A nanobody against a NarL/FixJ family response regulator

The target was a DNA-binding response regulator of the NarL/FixJ family from Armatimonas, possibly just one domain of the full protein. The site combined a leucine-rich helical surface with the loops around it.

The target sequence was: MSTQPNRITTSCPLTPALKNLLETAVLLRTTNNKILADYLCVSEETVKSGFRRIGQQIQTHSRSETLLHALLQGWVVPPFEFRS

The starting nanobody was: EVQLLESGGGEVQPGGSLRLSCAASGFTLSSYAMSWYRQAPGKQREWVSVIRSSGTTSYAESVKGRFTISRDNAKNTLYLQMSSLRAEDTAVYYCAKLVYSSYGGYVYWEYYWGQGTLVTVKP

Backbone model:
Amino acid sequence: MSTQPNRITTSCPLTPALKNLLETAVLLRTTNNKILADYLCVSEETVKSGFRRIGQQIQTHSRSETLLHALLQGWVVPPFEFRS
Amino acid sequence: EVQLLESGGGEVQPGGSLRLSCAASGFTLSSYAMSWYRQAPGKQREWVSVIRSSGTTSYAESVKGRFTISRDNAKNTLYLQMSSLRAEDTAVYYCAKLVYSSYGGYVYWEYYWGQGTLVTVKP
Repeated sequence: MSTQPNRITTSCPLTPALKNLLETAVLLRTTNNKILADYLCVSEETVKSGFRRIGQQIQTHSRSETLLHALLQGWVVPPFEFRS
Repeated sequence: EVQLLESGGGEVQPGGSLRLSCAASGFTLSSYAMSWYRQAPGKQREWVSVIRSSGTTSYAESVKGRFTISRDNAKNTLYLQMSSLRAEDTAVYYCAKLVYSSYGGYVYWEYYWGQGTLVTVKP
């Protein structure tokens, strides 16, 4: 992973755990609590709380809106091999 | 079919300026969020800037105040105006189209990339 990790040089205001939640949602192409919780080895409540906190912090009103925001702000990087 | 063709890269002195272009074909550029990314040798691809279909823009902190993303809808072309260039800006620059939608807890996303254009800032 990048050695880019001080808060002045990154645009992502989220904790590593919340960023990992978004990265996993992009990787698995879903915001489903059970799917994400199983993959991350956490509870569904942890997933729910994570999305709630992100939405409050960036003022989004759905998980889809949150993921789109994260993609557009470069907080999550798409997989390199996705190009046709 | 979607095609993105970057140009305008080259060699420049520190403090210099360059304007990158990305000619789009196969879609209407202004209907999608369009981004610039860059990749320095041995590093992962990093986000630089976005212009949304609405016209609003955002920038990585490392380039704010130095780079400006824009588009010309009549030419179907995306631009990145770079100024006050530094050695750390040396990278291959890519333009990207994001297609995004969601339904029923599932999300669809796809990125389309150009081939890149090299920017080298000499010491």

Every structure and binding change here came from computer prediction, and none was measured at the bench. Residues are numbered sequentially along each chain, without an antibody numbering scheme.

At the start, the nanobody's CDR3 loop lay across the target's helix from Ser64 to Leu72 and reached the loops around Arg29 and Pro78. CDR1 and CDR2 met the Leu72 end of that helix, with framework residues extending the contact. Each candidate was built on the best design so far, which we will call the baseline.

The first candidate changed Leu98 to Trp and Tyr100 to Ser in CDR3, and computed binding went down sharply. Leu98 had rested on the target's Leu72, while Tyr100 covered its Ser64, Leu67, Leu68 and Leu71. No reliable complex emerged, so we can only infer that tryptophan crowded the helix or that serine left its leucines uncovered.

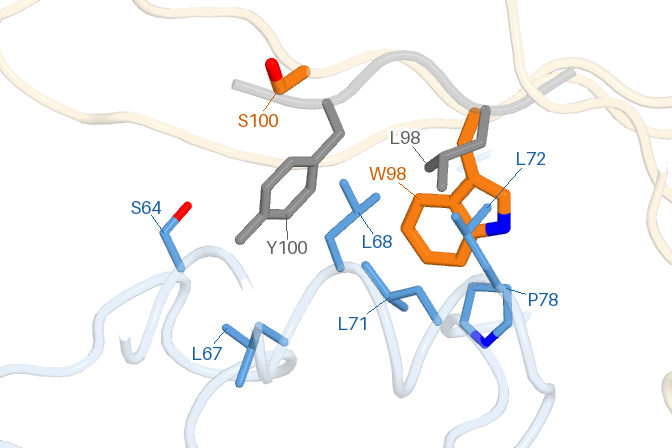
Leu98 to Trp and Tyr100 to Ser are overlaid on the earlier pose near target Leu68, Leu71 and Leu72, with old side chains gray, new ones orange and target residues blue. These views use one predicted model apiece and draw its polar contacts as dashes; only those that persist from model to model count as bonds in the text.

Ser102 to Glu with Tyr111 to Leu, also in CDR3, came out far behind in the prediction. The serine had hydrogen-bonded to target Ser64, and the tyrosine had lain against target Pro78. The new contacts were uncertain, but glutamate may be too long for that bond, and leucine lacks the flat face that suits proline.

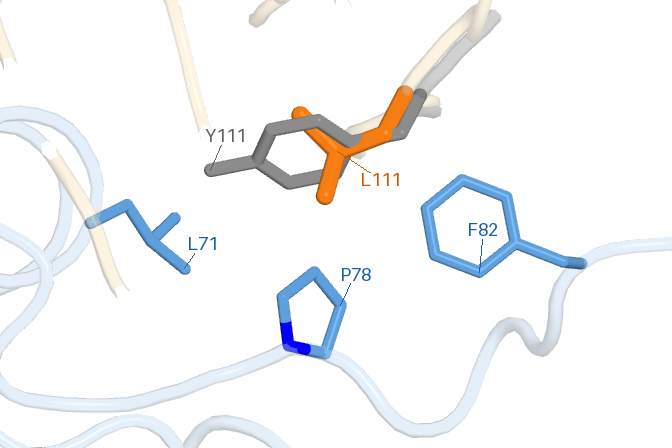
Tyr111 to Leu is shown with target Leu71, Pro78 and Phe82.

Another CDR3 pair, Val107 to Phe and Tyr111 to Lys, was predicted to weaken binding greatly. Val107 had nestled against the target's Arg29 and Leu67, pairing backbone to backbone with the arginine. This candidate could not be placed reliably. A ring might not fit the valine's space, and lysine would bring charge to a nonpolar contact.

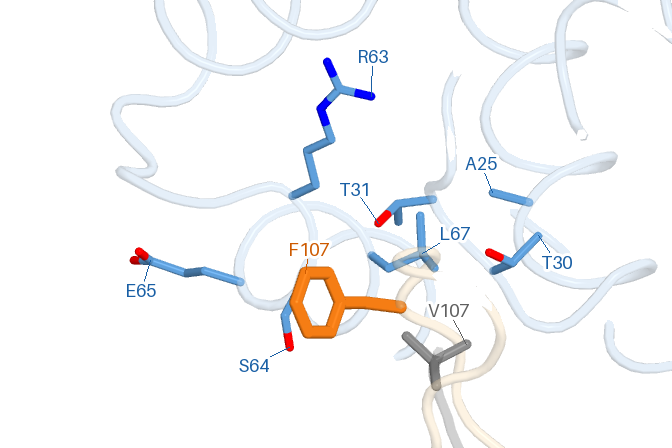
Val107 to Phe is overlaid on the earlier pose near target Thr30, Ser64 and Leu67.

Next came Arg52 to Ser in CDR2 and Leu98 to Met in CDR3, with a large drop in computed binding. Arg52 had only grazed the target's Leu72 and Gln73, whereas Leu98 sat against Leu72. Flexible methionine may have fitted less well, but without a dependable structure neither substitution could be blamed.

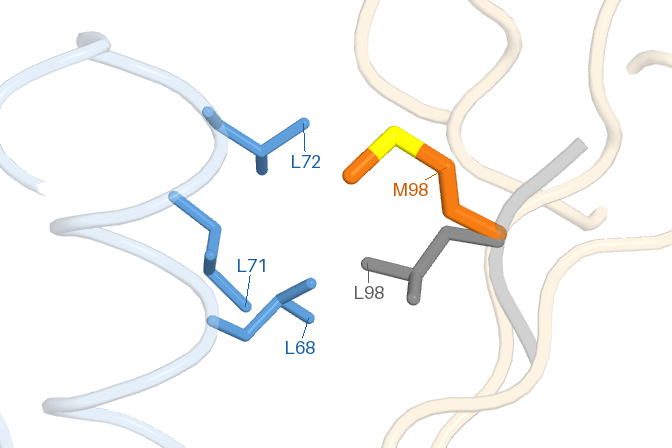
Leu98 to Met appears beside target Leu68, Leu71 and Leu72.

Val50 to Leu in CDR2, with Ser102 to Asp in CDR3, was expected to reduce affinity severely. Val50 had touched target Leu72, and Ser102 had bonded to target Ser64. The new arrangement was unresolved. Leucine may have been too bulky, or an acid unwelcome in place of a small neutral hydroxyl.

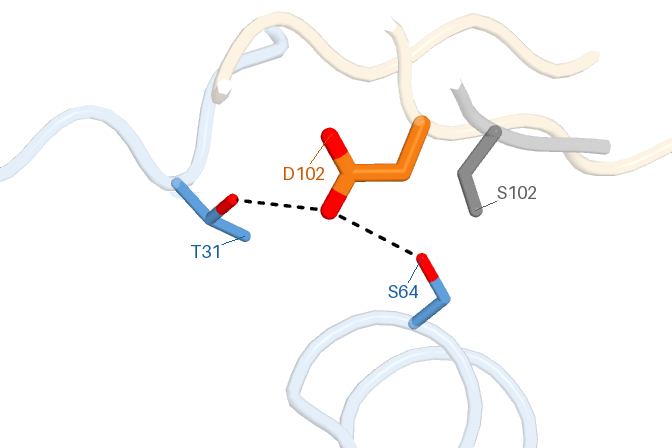
Ser102 to Asp is drawn with target Thr31 and Ser64.

With Val107 to Asp and Trp109 to Gln in CDR3, computed binding fell steeply. Trp109 had spanned the target's Val26, Arg29, Pro78 and Pro79, and hydrogen-bonded to the Val26 backbone. No trustworthy pose remained, plausibly because both substitutions traded hydrophobic surface for polar groups that are costly to bury.

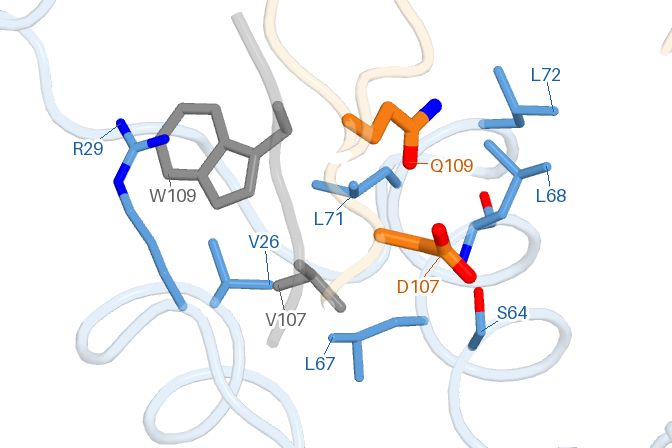
Val107 to Asp and Trp109 to Gln are overlaid on the earlier pose near target Val26, Arg29 and Leu67.

Ala33 to Ile in CDR1 and Leu98 to Ile in CDR3 finished far behind in the prediction. Both original residues had touched target Leu72. Two side chains branched near the backbone may have crowded that leucine, although the structure was too uncertain to show it.

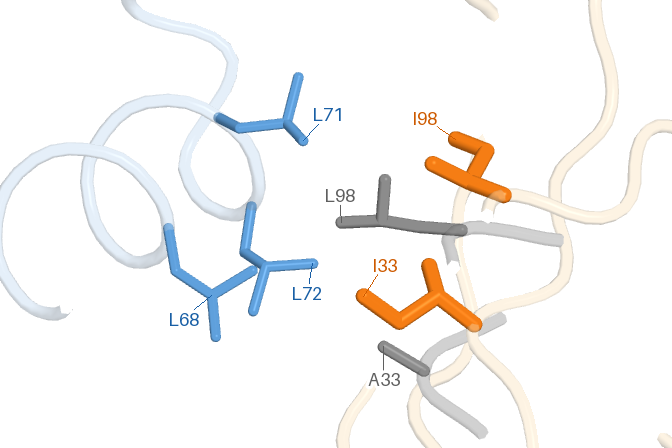
Ala33 to Ile and Leu98 to Ile are shown with target Leu68, Leu71 and Leu72.

Tyr100 to Phe, alone in CDR3, was predicted to strengthen binding. The ring kept its contacts with the target's Ser64, Leu67, Leu68 and Leu71, while losing the hydroxyl that had bonded to the Ser64 backbone. Why would losing a hydrogen bond help? A buried hydroxyl must give up its water, and among these leucines the bond probably did not repay that cost. Phe100 entered the baseline.

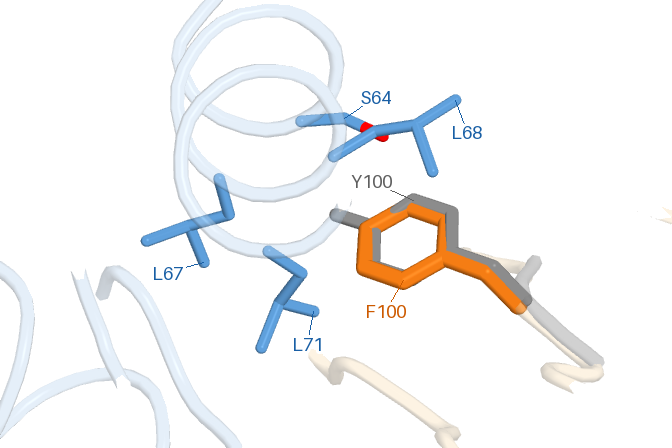
Tyr100 to Phe is shown against target Ser64, Leu67, Leu68 and Leu71.

Ala33 to Val in CDR1 with Arg52 to Glu in CDR2 sent computed binding far down. In this baseline, Arg52 lay against target Leu72 and Ala33 only brushed it. With no credible complex to inspect, either the added bulk or the reversed charge could have been responsible.

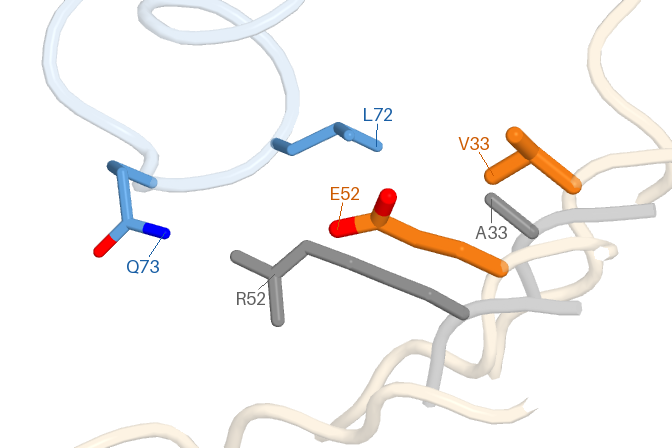
Ala33 to Val and Arg52 to Glu appear with target Leu72 and Gln73.

Phe100 to Tyr with Tyr111 to Arg, both in CDR3, was expected to reduce affinity greatly. This restored the less favored hydroxyl and removed the ring that had met target Pro78. The pose was undetermined. Three replacements for Tyr111 had now fared badly, though always alongside another substitution.

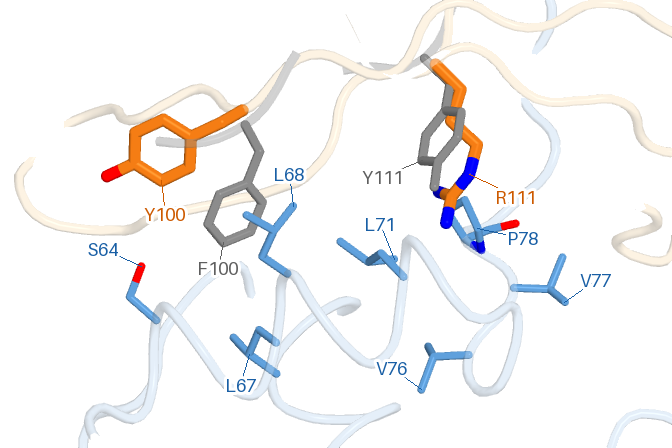
Phe100 to Tyr and Tyr111 to Arg are overlaid on the earlier pose near target Leu67, Leu71 and Pro78.

Gly105 to Asp and Trp109 to Tyr, in CDR3, came out ahead in the prediction. Asp105 kept glycine's backbone bonds to the target's Thr30 and Thr31, settled against Thr31 and Asn32, and added a hydrogen bond to Asn32. Tyr109 preserved the tryptophan's contacts except with target Pro79, and framework Trp47 gained a bond to the target's Leu72 backbone. Aspartate seemed well suited to that polar loop, but this pair alone could not assign credit. Both substitutions were carried forward.

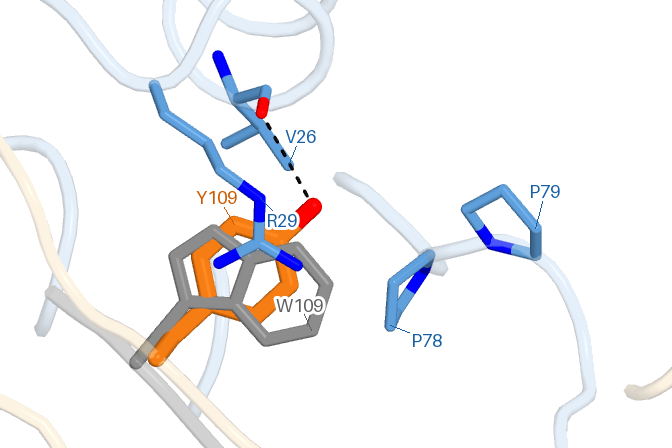
Trp109 to Tyr is drawn with target Val26, Arg29, Pro78 and Pro79.

Thr57 to Ile in CDR2 with Tyr109 to Trp in CDR3 left computed binding about level, so the baseline stood. Position 57 made no lasting contact either way, and tryptophan regained target Pro79. Either ring seemed to serve, which pointed toward Asp105 as the source of the preceding gain.

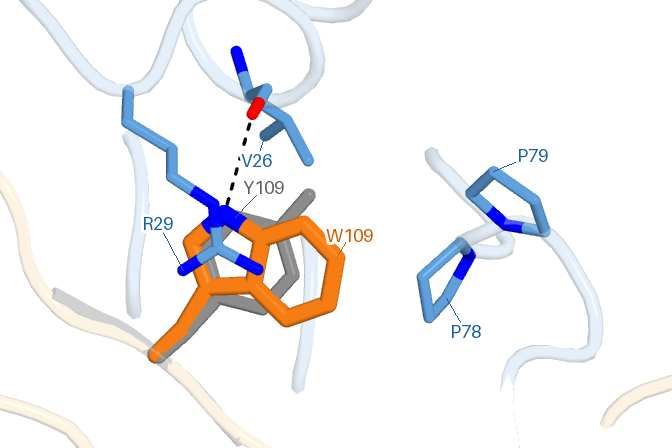
Tyr109 to Trp is drawn with target Val26, Arg29, Pro78 and Pro79.

Ser58 to Asn in CDR2 and Phe100 to Met in CDR3 were together predicted to weaken binding drastically. Ser58 had hydrogen-bonded to target Gln73, and Phe100 had covered the helical leucines. No clear binding mode emerged. Asparagine may have misplaced the bond, or methionine may have lacked the ring's breadth and rigidity.

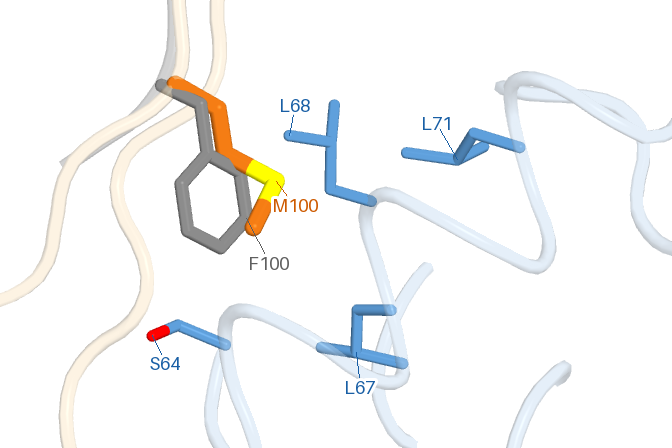
Phe100 to Met appears against target Ser64, Leu67, Leu68 and Leu71.

Arg52 to Glu in CDR2 with Tyr109 to Trp in CDR3 was expected to enhance affinity, and became the baseline. Glu52 leaned on target Leu72, which the arginine had only skimmed, while Trp109 matched the tyrosine's contacts. Elsewhere, the binder's Glu110 gained a salt bridge to target Arg29, and its Leu98 lost contact with target Leu72.

Since the two rings had looked interchangeable, Glu52 was the likelier contributor, although it formed no salt bridge that would explain a preference for its charge. That also cast suspicion on Ala33 to Val in the earlier pairing, with the caution that the baselines differed.

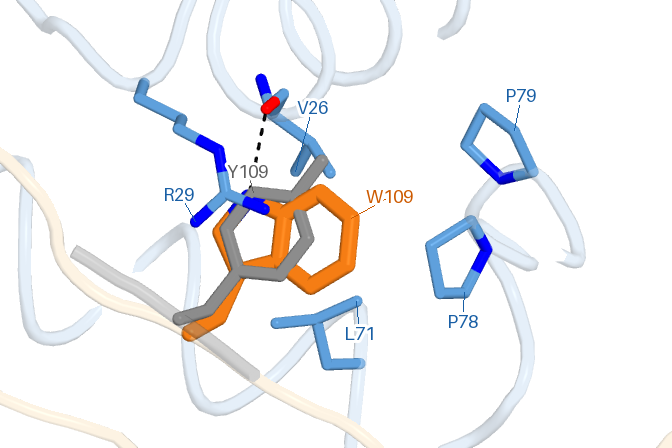
Tyr109 to Trp is shown among target Val26, Arg29, Leu71, Pro78 and Pro79.

With Asp105 to Leu and Tyr108 to Gln in CDR3, computed binding went down. Leucine still touched target Asn32 but lost the hydrogen bonds to it and to the Thr31 backbone, while position 108 stayed at the fringe. The nanobody shifted, gaining contacts through its Tyr37 and Tyr106 but losing the bonds from Ser102 to target Ser64 and from Trp109 to target Val26. The new packing apparently could not replace those polar anchors.

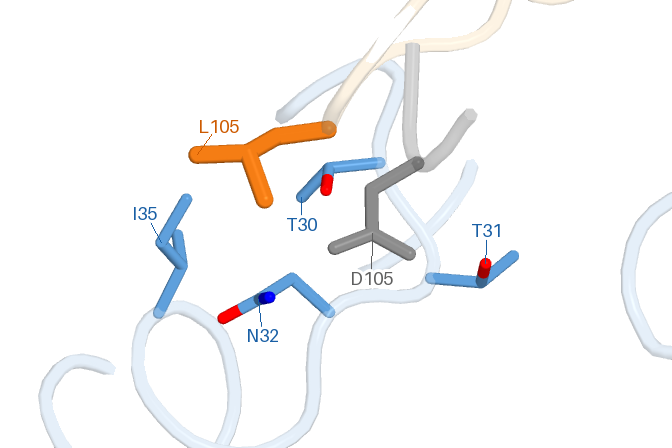
Asp105 to Leu is drawn with target Thr30, Thr31, Asn32 and Ile35.

Thr57 to Ile, alone in CDR2, made no appreciable difference to predicted binding and was not kept. Neither side chain engaged the target steadily, and the loss of a contact between framework Trp113 and target Phe80 had no evident cost. This supported reading the earlier ring exchange at 109 as neutral.

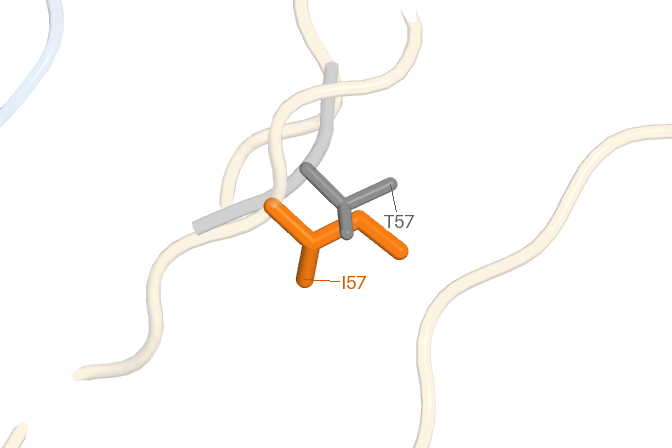
Thr57 to Ile is shown with no target residue near enough to draw.

Phe100 to Ile, alone in CDR3, came out far behind in the prediction. Isoleucine still met the target's Leu67, Leu68 and Leu71, but no longer reached Ser64. The binder's Ala33 gained contact with target Leu72, yet Val107 lost its packing against target Arg29 and Thr30, and Trp109 its bond to target Val26. Hydrophobicity alone seemed insufficient, and the ring may also have helped to seat the rest of CDR3.

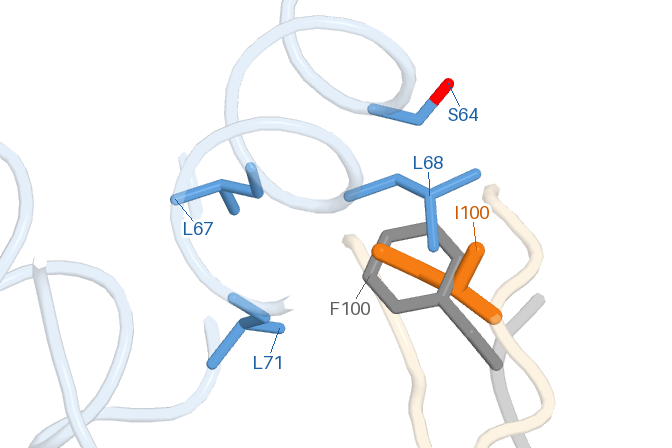
Phe100 to Ile appears against target Ser64, Leu67, Leu68 and Leu71.

The best design overall carried Arg52 to Glu, Tyr100 to Phe and Gly105 to Asp, with tryptophan restored at 109, and came out far ahead of the start in the prediction.

Its sequence was: EVQLLESGGGEVQPGGSLRLSCAASGFTLSSYAMSWYRQAPGKQREWVSVIESSGTTSYAESVKGRFTISRDNAKNTLYLQMSSLRAEDTAVYYCAKLVFSSYGDYVYWEYYWGQGTLVTVKP

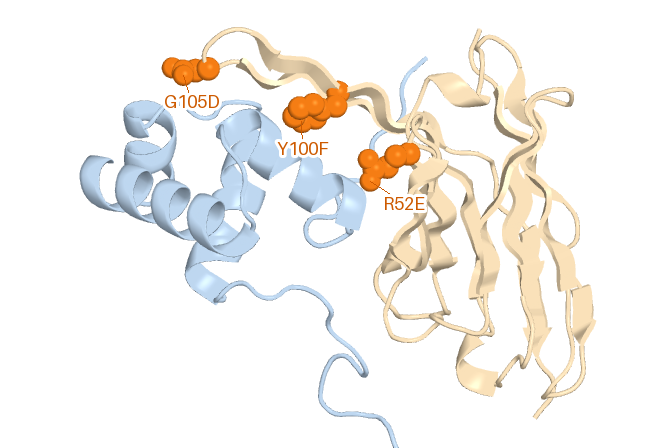
The final complex has the target in pale blue and the binder in pale orange, with side chains that differ from the start as orange spheres.

So what did this target want from a binder? The predictions favored phenylalanine at binder position 100, against the helical leucines, and appeared to favor aspartate at 105, bonding to target Asn32. At 109 they accepted tryptophan or tyrosine, both rings able to donate a hydrogen bond to the target's Val26 backbone. At 52, glutamate seemed preferable to arginine.

The best model also kept a compact valine at 107, tyrosine at 111 against target Pro78, and serines at 58 and 102 bonding to target Gln73 and Ser64, though these positions were tested only in pairs. Its Glu110 formed salt bridges with the target's Arg29 and Arg83, and framework Arg45, Trp47 and Trp113 broadened the interface.

The predictions argued most directly against adding a hydroxyl to the ring at 100 or giving that ring up. More tentatively, they discouraged extra bulk around target Leu72, acids at binder position 102, leucine at 105, a large or charged residue at 107, and loss of the aromatic side chains at 109 and 111.